Client: The YDG domain of human E3 ubiquitin-protein ligase UHRF2 presents hydrophobic side chains among charged ones, so a binder must cover greasy patches without stranding charges away from water.

The target is: GPIPGIPVGSTWRFRVQVSEAGVHRPHVGGIHGRSNDGAYSLVLAGGFADEVDRGDEFTYTGSGGKNLAGNKRIGAPSADQTLTNMNRALALNCDAPLDDKIGAESRNWRAGKPVRVIRSFKGRKISKYAPEEGNRYDGIYKVVKYWPEISSSHGFLVWRYLLRR

The starting minibinder is: GRAAAMAELNQVESEAIAEHAASGDKSEAALDEIAIRMLQRWLAIFRRTGLDRSGRDRRDYLSLRRILRRLLRRRAQ

Computed backbone of the complex, before any changes:
Amino acid sequence: GPIPGIPVGSTWRFRVQVSEAGVHRPHVGGIHGRSNDGAYSLVLAGGFADEVDRGDEFTYTGSGGKNLAGNKRIGAPSADQTLTNMNRALALNCDAPLDDKIGAESRNWRAGKPVRVIRSFKGRKISKYAPEEGNRYDGIYKVVKYWPEISSSHGFLVWRYLLRR
Amino acid sequence: GRAAAMAELNQVESEAIAEHAASGDKSEAALDEIAIRMLQRWLAIFRRTGLDRSGRDRRDYLSLRRILRRLLRRRAQ
Repeated sequence: GPIPGIPVGSTWRFRVQVSEAGVHRPHVGGIHGRSNDGAYSLVLAGGFADEVDRGDEFTYTGSGGKNLAGNKRIGAPSADQTLTNMNRALALNCDAPLDDKIGAESRNWRAGKPVRVIRSFKGRKISKYAPEEGNRYDGIYKVVKYWPEISSSHGFLVWRYLLRR
Repeated sequence: GRAAAMAELNQVESEAIAEHAASGDKSEAALDEIAIRMLQRWLAIFRRTGLDRSGRDRRDYLSLRRILRRLLRRRAQ
């Protein structure tokens, strides 16, 4: 949920300062949550070129798929993502039974568990809504749906999420 | 100048994010080590470039130093 005393539009130069304010606790991780409870916050930083950000809706891509035997390039995908850990946490926010095979669409997206969303300046490469500098708290979004898909850029499965406010 | 220093800070963060993404060890302790190394590199850049001296940059420097000290204390216990 929202953090008292931290209005929408608040900004911080560095991610660790966002963590200090309590808005997004991980210092470098994109999703904060618990895999058996749900996600509390996420940072949009433009990590996947095929993400779309329309402001009141955006797509987000899960983590993983980059740490396998023989992986020679940091940041290059080399395996399928799984709906585990923080990927699972975010999926649990969707108002639907968890489905780690094909994903799900919320029955009533407004009933989903709230997620604090922070837009990072690093997202400027894919989003006109990203701030010019630093990190901005943009309020509460909810997970509308999530699904697996093969990324067109590298051919491995990723988990995608549609978030709406 | 300042713009070059900011670019250097951003590169350090990008490397930390990439290290996190590639890590097989997602434990709190392992992720803290990534953050500690990033913060140490950041603070060194601030001191070398003079950004630790005044204004908002000094306030950011002190904030980052406080966070590093907290993480180092957590590691030591």

Consultant: Every structure and binding outcome here is computed, and none is measured. The binder's three helices cover target F14, V16, H27 and V28, while binder E13 and R70 form salt bridges with target K122 and E20. Each variant is built on the best design so far, the reference.

Client: Would D32T with L64I make the binder better?

Consultant: Probably not; it looks unchanged. Isoleucine covers target F14 as leucine does, and binder position 32 gives up only a glancing contact with target H27. The start remains the reference.

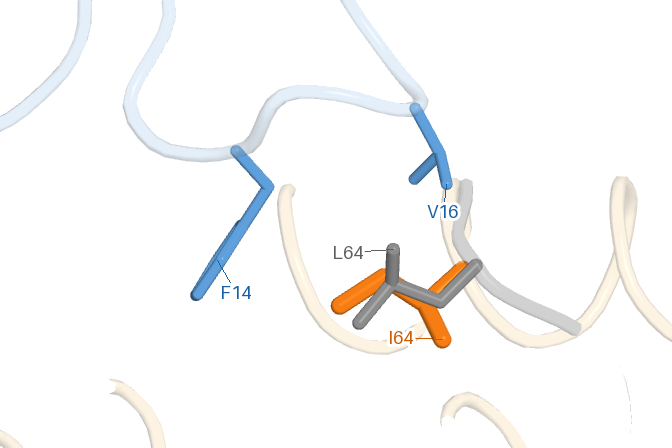
L64I beside target F14 and V16, with the old side chain gray, the new one orange and target residues blue. The close-ups each come from a single predicted structure, whose polar contacts are dashed; the text counts only contacts that most of the models share.

Client: Is it true that A22D with I67W would leave binding unaffected?

Consultant: No, predicted binding drops sharply, and the binder cannot be placed reliably. Binder I67 rests against target V16 and E20, where tryptophan may be too bulky, though A22D could share the blame.

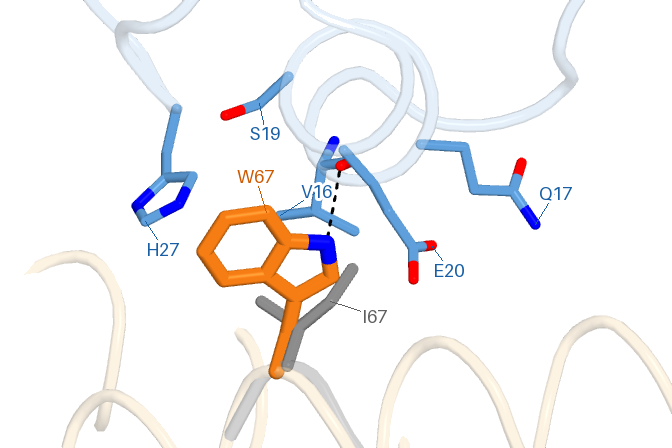
I67W near target V16, Q17, E20 and H27.

Client: Do M6D, H20R and S63Q do anything to binding at all?

Consultant: Yes, they greatly strengthen predicted binding, and this becomes the reference. Two faint contacts become specific: binder D6 on helix 1 forms a salt bridge with target R13, and Q63 on helix 3 hydrogen-bonds to target Q17. Binder R20 still lies against target V28. No substitution earns the credit alone.

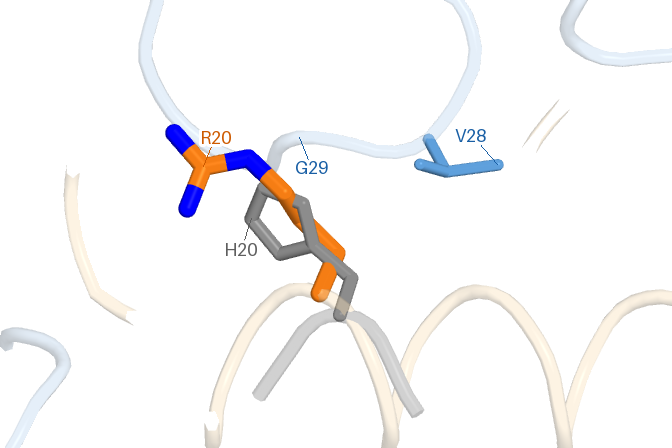
H20R beside target V28 and G29.

Client: Is the E19I, D25H, I67L variant predicted to be the better binder?

Consultant: No, predicted worse. Leucine keeps target V16 but loses target E20, suggesting that side-chain shape matters. Binder loop position 25 also loses target N85, so the cause is uncertain.

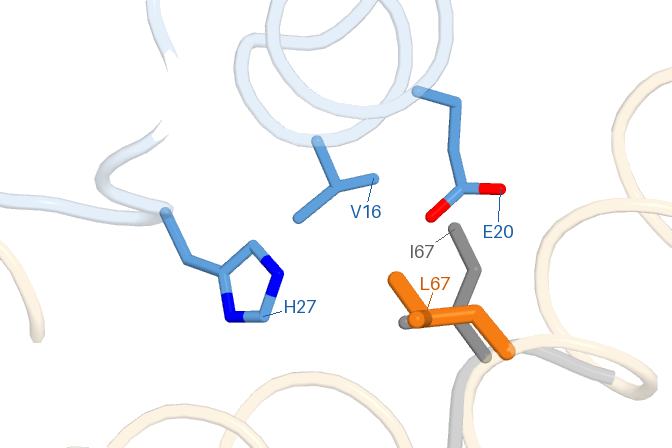
I67L near target V16, E20 and H27.

Client: Is the binder worse than the reference after D6I and Q63S?

Consultant: Yes, it is predicted to bind far worse. Serine still hydrogen-bonds to target Q17, but isoleucine loses target R13 and the binder shifts. That lost contact is the likelier cause.

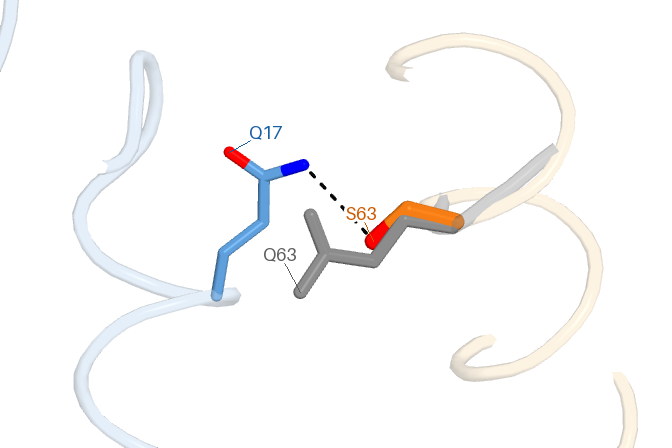
Q63S beside target Q17, with the old binder laid onto the new pose.

Client: Would M38A with R47E improve it?

Consultant: Probably not; it looks far worse. Alanine on helix 2 cannot reach target V28 as methionine does, and the binder shifts, losing contacts with target F121 and K122. Binder position 47 makes no lasting contact, though its charge reversal could matter indirectly.

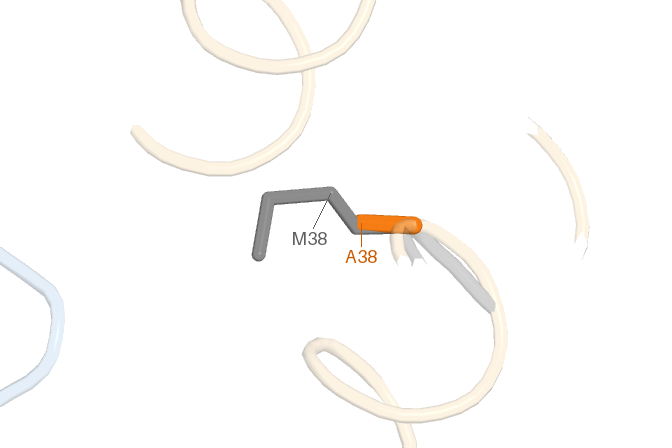
M38A, with the old binder laid onto the new pose and no target residue close enough to draw.

Client: Would D6F with S14D leave binding unaffected?

Consultant: No, predicted binding drops. Phenylalanine lies against target R13 in place of the salt bridge, while binder position 14 turns its hydrogen bond with target K122 into a salt bridge. Hydrogen bonds from binder N10 and E13 disappear, which may contribute.

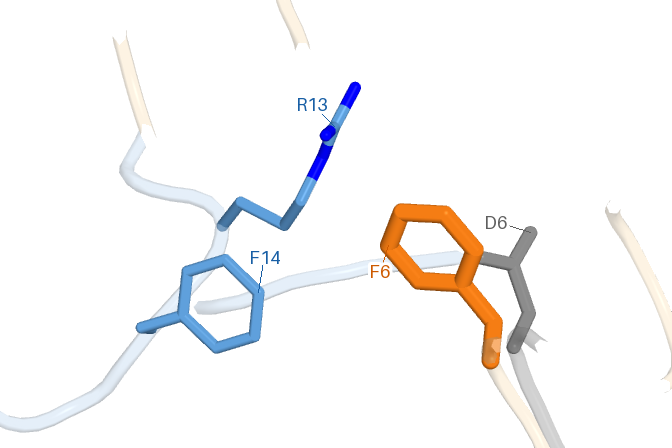
D6F beside target R13 and F14.

Client: Do S14N and R20A affect binding at all?

Consultant: Not really, they are predicted neutral. Asparagine preserves the hydrogen bond to target K122, and alanine still reaches target V28, so the long arginine seems dispensable. The reference stands.

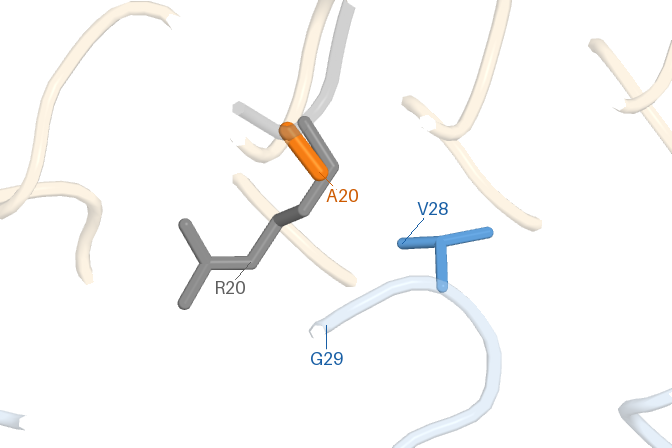
R20A beside target V28 and G29.

Client: Is the L31D, Q63S variant predicted to bind better?

Consultant: Yes, predicted slightly better, and it becomes the reference. Where leucine has no stable contact, binder D31 on helix 2 hydrogen-bonds to the backbone of target H27, V28 and G29. A carboxylate suits a loop offering backbone NH groups. Binder S63 keeps the bond to target Q17.

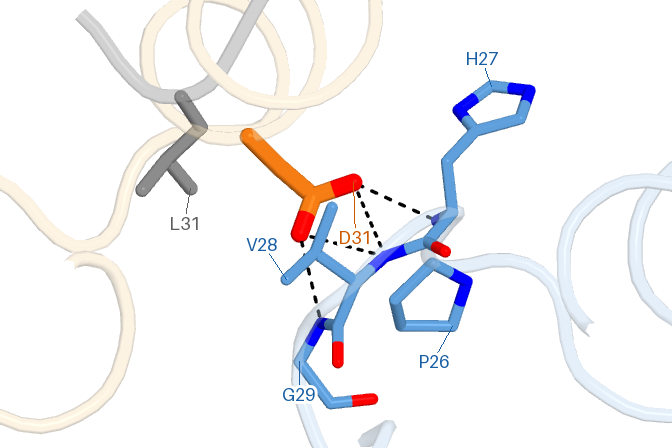
L31D beside target P26, H27, V28 and G29.

Client: Is the binder worse after E15D, I17D and D31S?

Consultant: Yes, modelled binding is far worse. Binder position 15 is peripheral, but S31 loses the loop hydrogen bonds, and D17 replaces packing against target R15 and K122 with salt bridges. Those may not repay the cost of stripping water from aspartate.

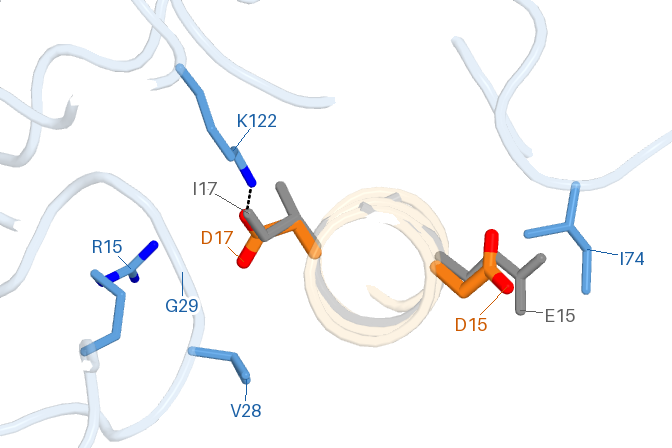
I17D and E15D near target R15, V28, I74 and K122.

Client: Would K26H with D32S make it better?

Consultant: Probably not; it looks unchanged. Binder loop residue H26 gains a hydrogen bond to target N85, while S32 loses one to target H27, perhaps an even trade.

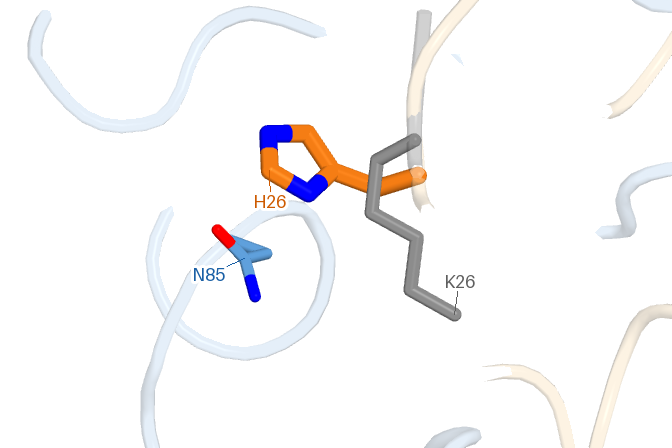
K26H beside target N85.

Client: Is it true that D31A with S54R would leave binding unaffected?

Consultant: Yes, essentially unaffected in the prediction. Alanine forfeits the hydrogen bonds to the target loop, and binder R54 makes no lasting contact. New contacts from binder E13 and I17 may compensate. Losing those loop bonds therefore seems insufficient to explain the drop in the D31S variant.

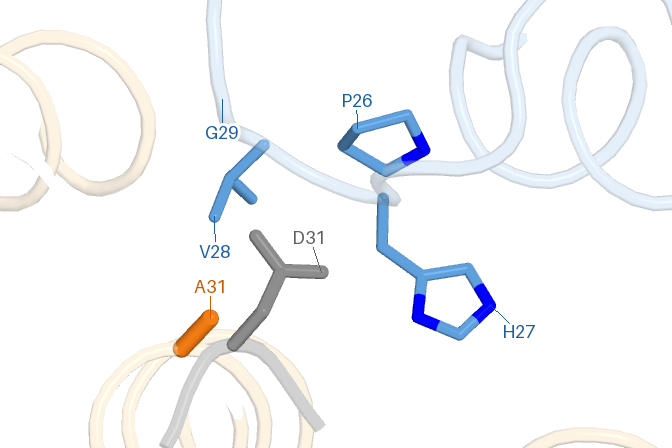
D31A beside target P26, H27, V28 and G29.

Client: Do E15V and L71S do anything to binding?

Consultant: Not really, the computed effect is neutral. Binder E15 only grazes target I74, and valine lets go. Serine gives up leucine's packing against target H27, which appears expendable.

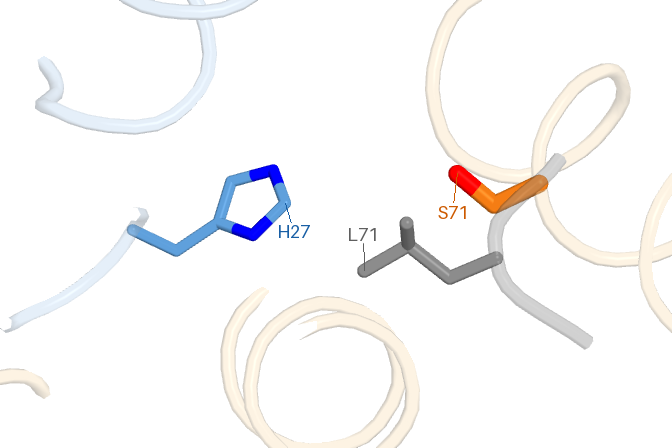
L71S beside target H27.

Client: Is the A16L, A21S variant predicted to be the better binder?

Consultant: No, predicted worse. Both helix 1 alanines only brush the target, and their replacements gain nothing firm. Binder N10 and E13 lose contacts around target F121 and K122, so larger side chains may disturb how the helix sits.

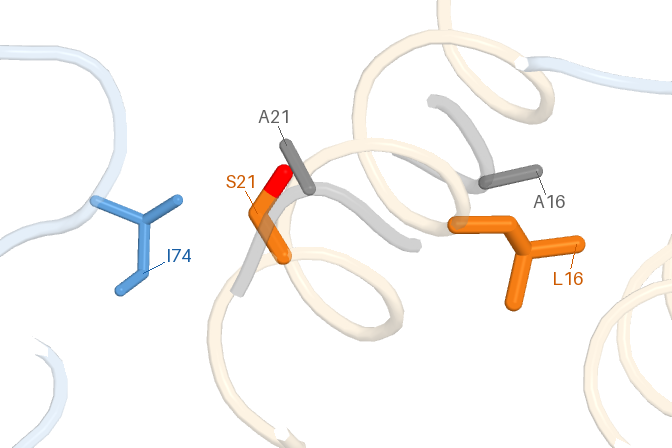
A21S and A16L near target I74, with the old binder laid onto the new pose.

Client: Is it worse than the reference after E28M and D57F?

Consultant: No, it is expected to bind about the same. Salt bridges to target R25 and R13 go, respectively, but methionine settles against target R25 and P26, possibly offsetting them.

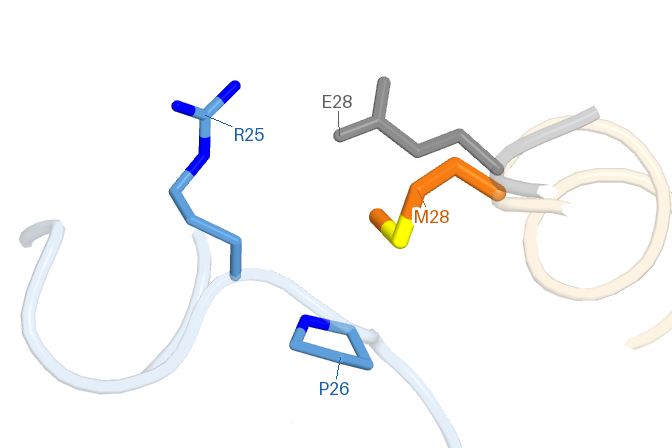
E28M beside target R25 and P26.

Client: Would M38W with I67M make the binder better?

Consultant: Probably not; it looks far worse. Tryptophan makes fuller contact with target V16, H27 and V28, and methionine keeps isoleucine's partners, so local contacts don't explain it. The bulk may unsettle helix 1, where binder D6 and L9 lose target R13 and F14.

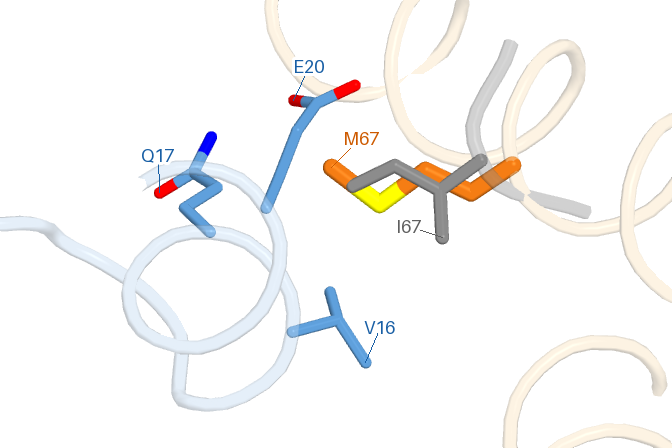
I67M beside target V16, Q17 and E20.

Client: On the current reference, would D6F with S14D leave binding unaffected?

Consultant: No, predicted binding rises slightly, and both are kept. Again binder F6 lies against target R13 and binder D14 pairs with target K122. This pair fares worse without L31D and Q63S, so its effect seems to depend on background, though the contacts don't show why.

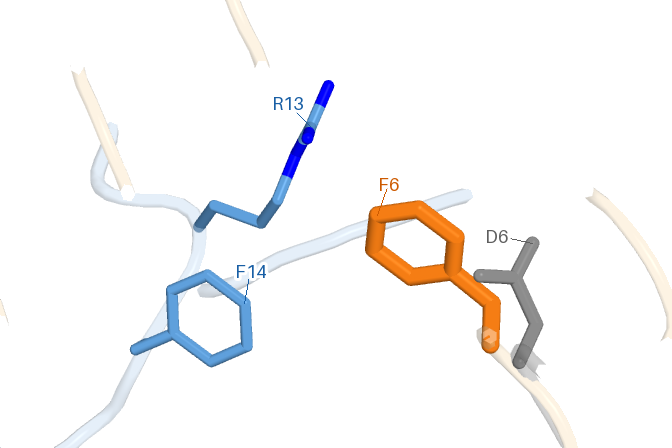
D6F beside target R13 and F14.

Client: Which design is best overall?

Consultant: That one, carrying M6F, S14D, H20R and L31D relative to the start. It is predicted to bind far better than the start, with a confidently modelled interface.

Its sequence is: GRAAAFAELNQVEDEAIAERAASGDKSEAADDEIAIRMLQRWLAIFRRTGLDRSGRDRRDYLSLRRILRRLLRRRAQ

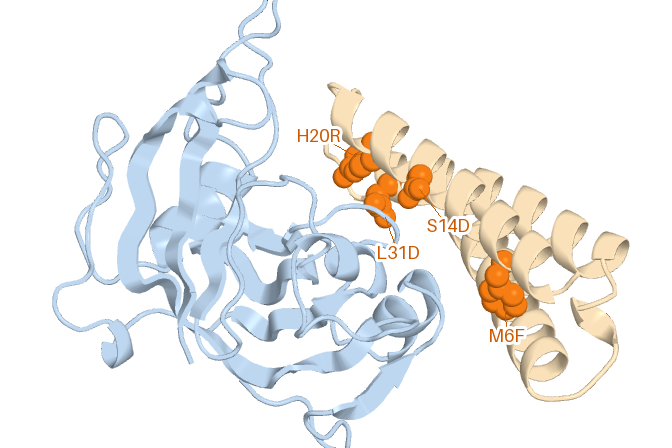
The final complex, with the target pale blue, the binder pale orange and side chains that differ from the start as orange spheres.

Client: What does this target want from a binder?

Consultant: The predictions favor a hydrophobic center with polar partners around it. Binder L9, W42, F46 and L64 cover target F14, while isoleucines at binder positions 17 and 67 cover target V28 and V16. Among the charges, binder E13 and D14 pair with target K122, binder D57 and D60 with target R13, and binder R70 with target E20. Many of these are never varied, so their roles rest on modelled contacts.

They also favor aspartate or, depending on background, phenylalanine at binder position 6 to engage target R13, and serine or glutamine at 63 to hydrogen-bond to target Q17. Aspartate at binder position 31 suits the target loop's backbone but appears replaceable.

The predictions argue against replacing binder I67, putting aspartate at 17 or isoleucine at 6, greatly resizing M38, or enlarging A16 and A21. Each warning comes from combined substitutions, so the individual culprits remain uncertain.